The target is Immunity protein 51 from Actinoplanes.

Target sequence: MSFSLLWRHGASSAHDEIPDETLYKLLAELDEGEDAEHGDVWLSEDATGWGIGVFAGDRGLVVLENTESDGRPFHRTGVSRQEAFVLFRRAADGQMAAIRAEPWRPGYGPE

Starting binder sequence: MSIEDVQKLLPYIKDEDVPSLARYHLKLLAEGEINSEFGLYRAIRVLENLLDEAKRKPEMLSKEEVEAIARIIEFARREIKRLRAAR

The predicted pose of the binder on its target:
């Protein structure tokens, strides 16, 4: 299955298999200082449109969305960087359906 | 500019001329479904990247579509300011 990574400053890369080191590097970009306009990194399943975004800052914000759907995005807060890595690893291992079944809240984040 | 103005602009942007990522965020903006500055900044990045691509591929979007998208980006930026002022 093909995955797309969106790096913090807009670069993208495609992968069939994603090494752990690549996921660590992706998440490490969130530590490169405050930039509200470049606040997030993404892992997406190309075939399904499901994607997970991890946002910089203290809120531990993670967003789940499907850009091939009519549905709204979903989010979680309080997600540690280690938990975000686990989410990315699980998604990259084809476990997106299990991730979708977890308790998410509707919307791009708290009001 | 109001959400009604976004809804009036949306028909000028043909679905077949924009990728699903941009179409998704245009729809969410027009429906008022993006109620956080995080989502608004993401939508702005998606739309700005689309306009940058259209500069490299001039036949991709009409002049009217580029203008409509630019005005919708302005709406999203004003919504960020409104949300910040309301906190």

None of these binders has been made or tested, and all structures and binding effects are computed predictions.

The starting binder is our first reference. Consider Y24S, in its helix 2, where the tyrosine lies against target E65 and T67 and hydrogen-bonds to the backbone of G71. For this variant, the predicted strength of binding shrinks. The serine design cannot be placed reliably on the target, but so short a side chain presumably gives up both the ring's packing and its reach.

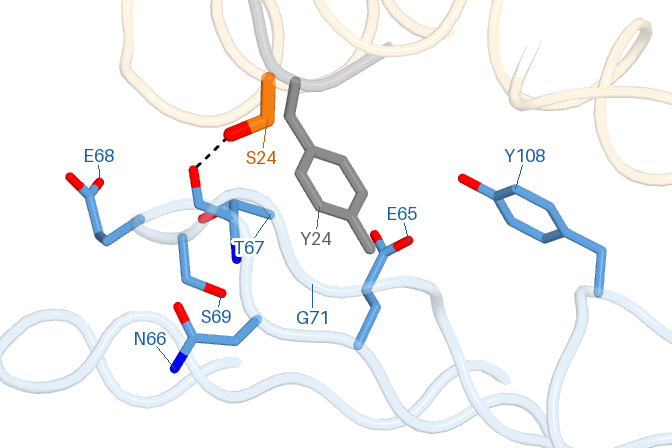
Y24S is shown with the old side chain in gray, the new one in orange and target residues, including E65, T67 and G71, in blue. In every panel, a dashed line is a polar contact in that particular model; only those that persist from model to model count as bonds in the text.

Y24K replaces the same ring, beside target E65 and T67, with a flexible, positive side chain. The computed verdict is strongly destabilizing for binding. No dependable bound structure emerges. Lysine might seem a natural partner for the glutamate, but charge apparently cannot substitute for a broad aromatic face.

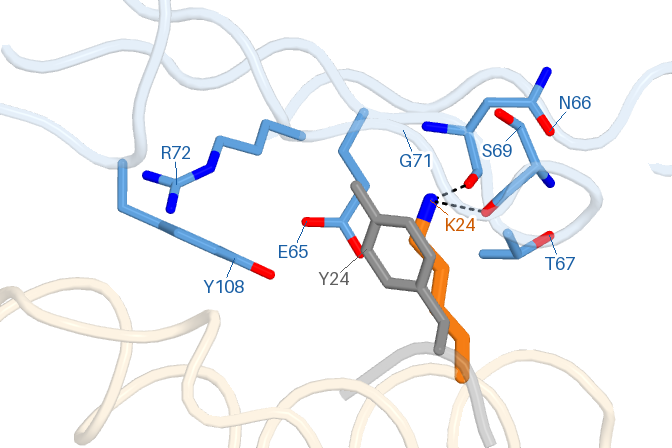
Y24K is shown near target E65, T67 and G71.

R42W/R77H changes two binder arginines. R42, in helix 3, rests on target W42 and forms a salt bridge with E65, while R77, in helix 4, only grazes target E37. With these mutations, the binder is predicted to hold the target far less firmly. Its placement is uncertain. Loss of the R42 salt bridge is a plausible cause, although the two mutations are not separated.

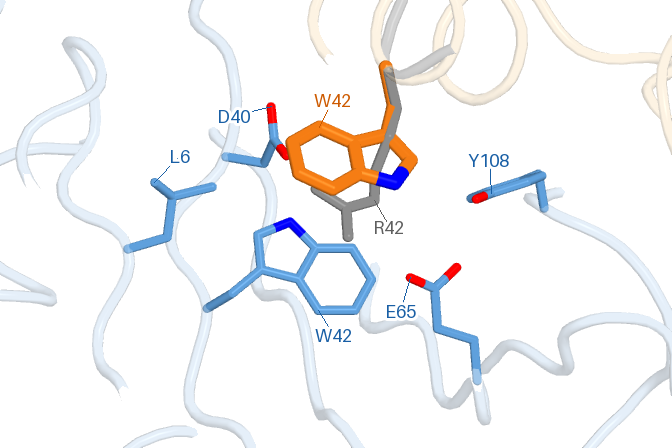
R42W is overlaid on the reference pose, near target D40, W42 and E65.

Y24T/I34L alters the tyrosine over target E65 and T67 together with a loop isoleucine that leans on target Y108. Predicted binding weakens sharply, and the new contacts cannot be assigned. Threonine lacks the ring and leucine branches differently from isoleucine, so either could spoil the fit.

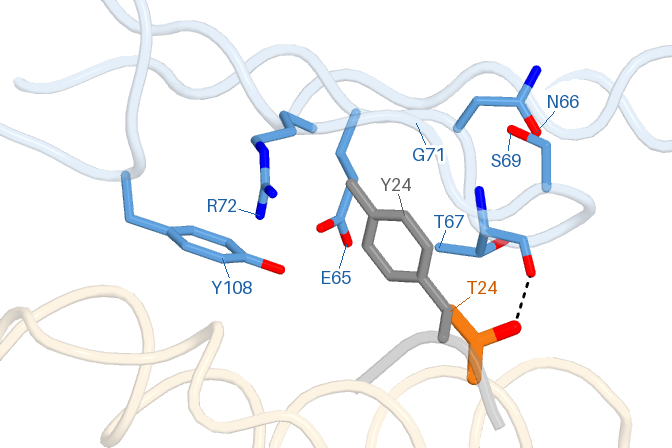
Y24T is shown near target E65, T67 and G71.

R87W changes the binder's last residue, which has no lasting contact with the target. The mutation is computed to be about neutral for binding. Tryptophan finds no steady partner either, which probably explains the indifference, although binder R45 loses its hydrogen bond to the backbone of target E37. The mutation is not kept.

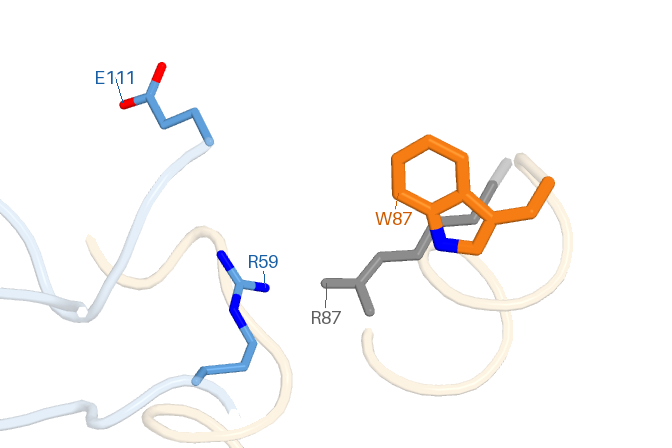
R87W is shown with target R59 and E111.

K27N/L28V shortens two neighbors in binder helix 2. K27 hydrogen-bonds to the backbone of target D70, and L28 nestles against target P73 and Y108. With this pair, the binder is expected to hold on much more loosely. There is no trustworthy structure to inspect. Both new side chains may fall short of their partners, but we cannot apportion the loss.

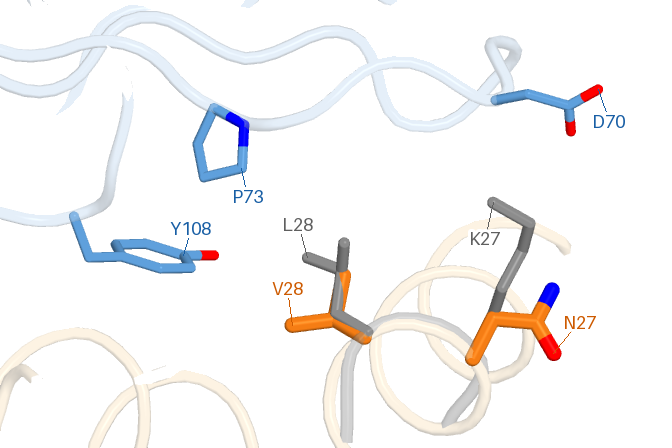
K27N/L28V is overlaid on the reference pose, near target D70, P73 and Y108.

H25K, also in helix 2, replaces a histidine that just brushes target E65 and Y108. For this variant, the modelled strength of binding falls steeply. The complex is poorly defined, and the histidine's light contacts do not explain so large an effect.

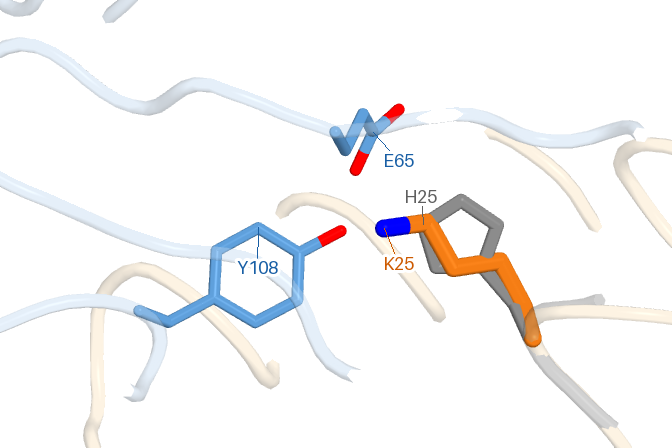
H25K is overlaid on the reference pose, near target E65 and Y108.

K27V exchanges the lysine that bonds to the backbone of target D70 for a short hydrophobic residue. The predicted verdict is roughly neutral. Valine makes no steady contact. Elsewhere, binder H25 meets target Y108 and binder E37 and Y41 engage target H38, while contacts with target A36 and E37 lapse. The lysine's bond seems dispensable, or these shifts offset its loss. The reference is unchanged.

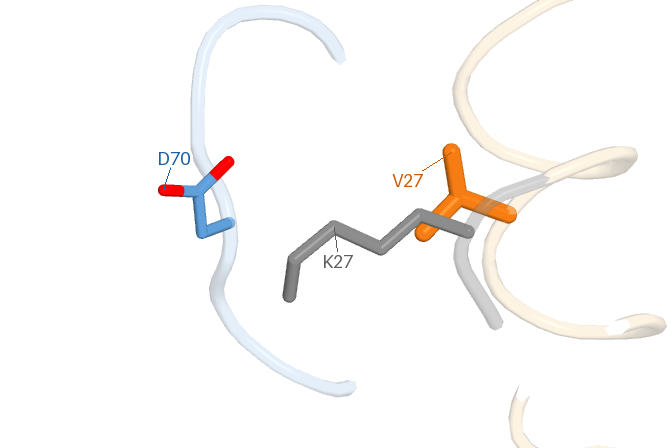
K27V is shown with target D70.

Y24H puts a smaller, more polar ring where tyrosine covers target E65 and T67 and reaches G71. With it, the binder is predicted to grip far less firmly. No reliable arrangement is found. Aromatic character alone appears insufficient, so tyrosine's size, its hydroxyl or both probably matter.

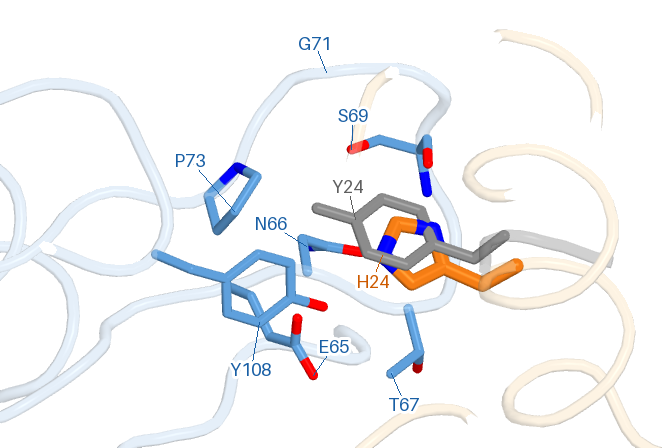
Y24H is shown near target E65, T67 and G71.

R84P, in binder helix 4, replaces an arginine that skims target A36. The predicted strength of binding persists, and proline has no regular target contact. Proline usually disrupts a helix, but this close to the chain's end there may be little to disturb. The starting binder remains the reference.

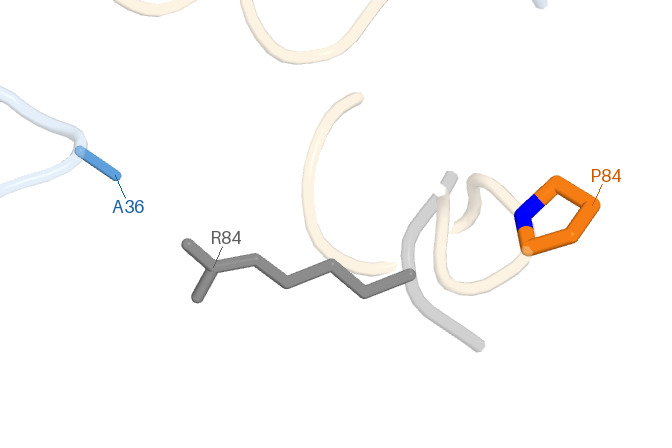
R84P is shown with target A36.

F38Y/R78E changes a helix 3 phenylalanine that sits against target F55, R59 and L61, and a helix 4 arginine with no steady target contact. The computed verdict is stabilizing for binding, and this design becomes the reference. Y38 keeps the same partners, and E78 finds none. Binder S36 now touches target Y108, binder R42 adds a salt bridge to target D40, and binder Y41 moves from target A36 and E37 to H38. Binder R45 loses its bond to the target E37 backbone. The gain may come from this resettling, but neither mutation can be credited alone.

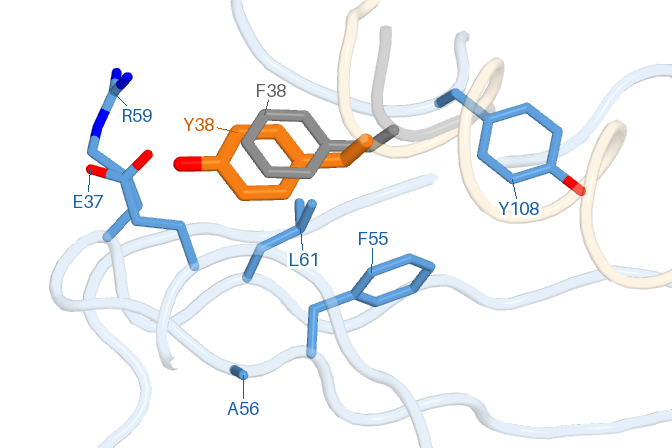
F38Y is shown near target F55, R59 and L61.

Y41L removes the helix 3 ring that now rests on target H38. With leucine, the binder is expected to hold the target less firmly. L41 touches target E37 instead, and binder R45 engages target W7 and R8. Meanwhile, binder N35 and S36 lose their packing on target E111 and Y108, respectively. The tyrosine may help seat this helix and the loop before it.

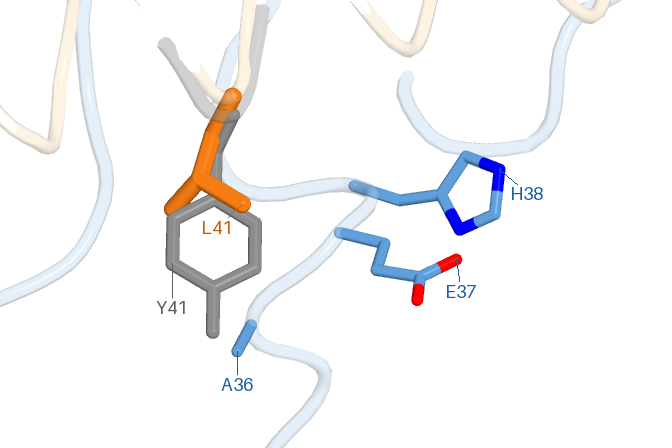
Y41L is shown near target A36, E37 and H38.

Y38A strips away the ring lying against target F55, R59 and L61. For this variant, modelled binding stays about level. Alanine retains only F55, while binder L21 gains contact with target T67 and binder Y41 returns to target A36 and E37. A large ring seems unnecessary here, perhaps because the interface can adjust. The reference keeps Y38.

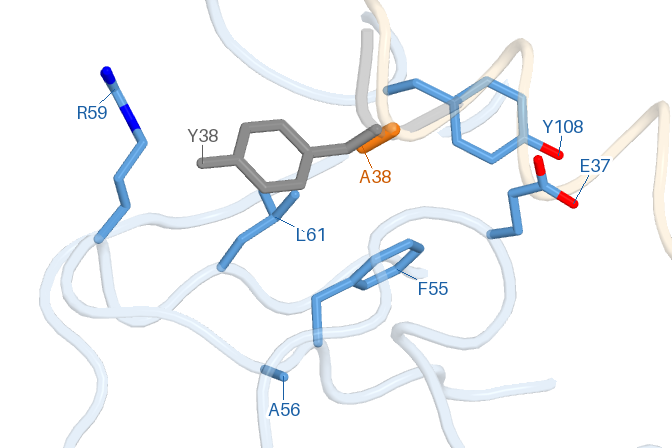
Y38A is shown near target F55, R59 and L61.

Y38S offers that same target patch a small polar residue in place of tyrosine. The prediction is that this destabilizes binding. Serine touches target F55 and hydrogen-bonds to R59, and binder Y41 shifts as it does with alanine. Since alanine is tolerated, small size is an unlikely explanation. More probably, a hydroxyl held close to the hydrophobic patch costs more than its new bond repays.

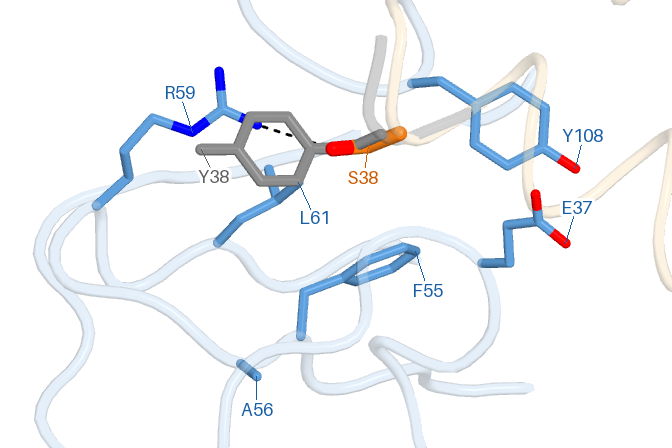
Y38S is shown near target F55, R59 and L61.

Y24R returns to the helix 2 tyrosine, which in this reference covers target E65, N66 and T67 and bonds to the G71 backbone. With arginine, the binder's predicted hold is far weaker. Its position on the target is unresolved. Even a long side chain with a flat, charged tip seems unable to stand in for the ring.

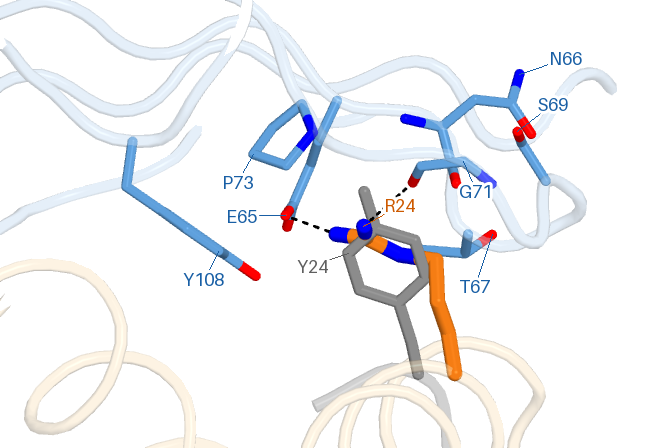
Y24R is shown near target E65, N66, T67 and G71.

N35D places a negative charge in the binder loop between helices 2 and 3, where asparagine touches and hydrogen-bonds to target E111. The predicted strength of binding grows, and N35D joins F38Y/R78E in the reference. Aspartate only brushes target G109, while E111 forms a salt bridge with binder R87. Target Y108 loses a hydrogen bond with binder H25 and packing from binder R42. Repulsion may steer E111 toward a better partner, though aspartate's own contacts do not explain the gain.

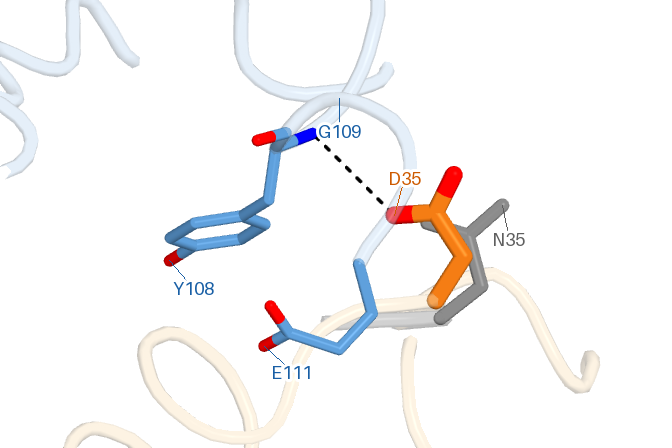
N35D is shown near target Y108, G109 and E111.

I34V trims one carbon from the loop residue that presses on target Y108. The computed effect on binding is destabilizing. Valine scarcely reaches the ring, and a new hydrogen bond from binder S36 to target E111 apparently does not compensate. Close hydrophobic packing probably matters here.

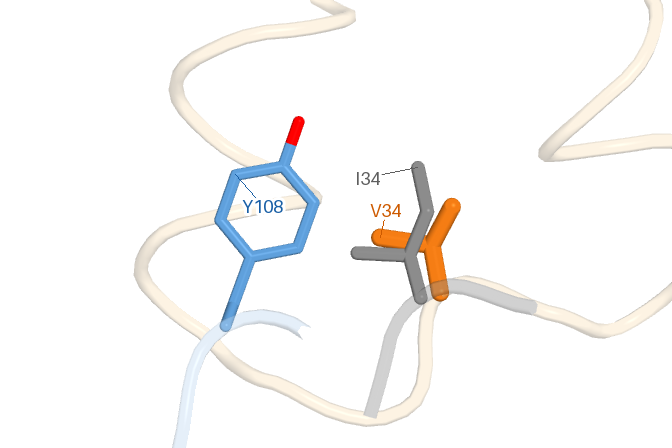
I34V is shown beside target Y108.

R42A/R45W removes two positive charges from binder helix 3. R42 forms salt bridges with target D40 and E65 and lies against target W42 and F55. Binder R45 pairs with target D40 and bonds to the H38 backbone. With both replaced, the binder is predicted to hold far less firmly. No convincing complex results. Leaving the acidic patch without its partners is a likely cause, although tryptophan's bulk could also contribute.

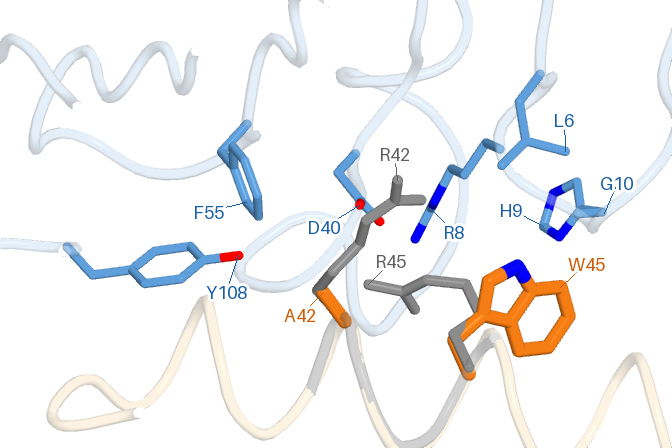
R42A/R45W is overlaid on the reference pose, near target R8, D40 and F55.

K27R replaces a helix 2 lysine that, in this reference, only grazes target D70. Predicted binding strengthens, and the mutation is carried forward. Arginine lies along D70 and hydrogen-bonds to the backbones of target S69, D70 and G71. Binder Y24 switches its hydrogen bond from target G71 to E65, and binder E33 releases target R72. Arginine's several hydrogen-bond donors probably suit this loop because they can engage successive carbonyls at once, which valine cannot do and lysine does not do here.

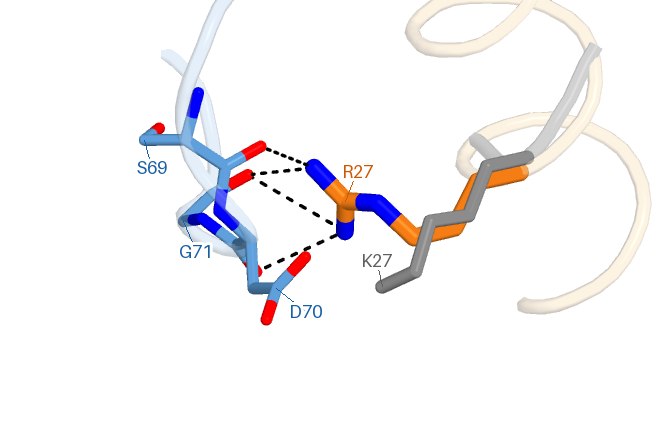
K27R is shown near target S69, D70 and G71.

The best design of the series is K27R/N35D/F38Y/R78E, which is predicted to bind far better than the starting binder and has a confidently modelled interface.

Final binder sequence: MSIEDVQKLLPYIKDEDVPSLARYHLRLLAEGEIDSEYGLYRAIRVLENLLDEAKRKPEMLSKEEVEAIARIIEFAREEIKRLRAAR

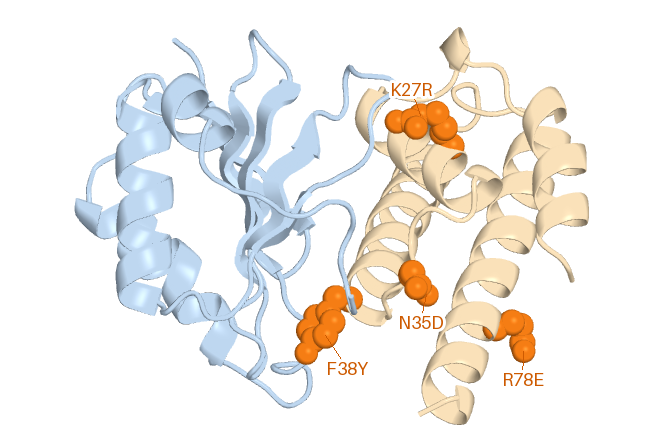
The whole final complex is shown with the target in pale blue, the binder in pale orange and the K27R/N35D/F38Y/R78E side chains as orange spheres.

Against this target, the predictions favor a binder whose helix 2 lays a tyrosine at position 24 across target E65, N66 and T67, with an arginine at 27 to engage the target backbone from S69 to G71. They favor isoleucine at binder position 34 against target Y108, and aspartate over asparagine at 35. Histidine at 25 is preferred to lysine for unclear reasons. Leucine at 28, against target P73, looks worth keeping, though it is changed only as part of a pair.

On helix 3, the predictions favor tyrosine at 41 beside target H38, and arginines at 42 and 45 facing an acidic surface. The evidence for these arginines comes from double mutations, and only binder R42 retains clear contacts in the final complex, with target W42 and E65. Binder position 38, by target F55, accepts an aromatic ring or alanine but does less well with serine. Positions 84 and 87 tolerate the substitutions tried in the starting binder. The main changes the predictions warn against are replacing binder Y24, shortening the hydrophobic side chain at 34, and stripping positive charge from helix 3.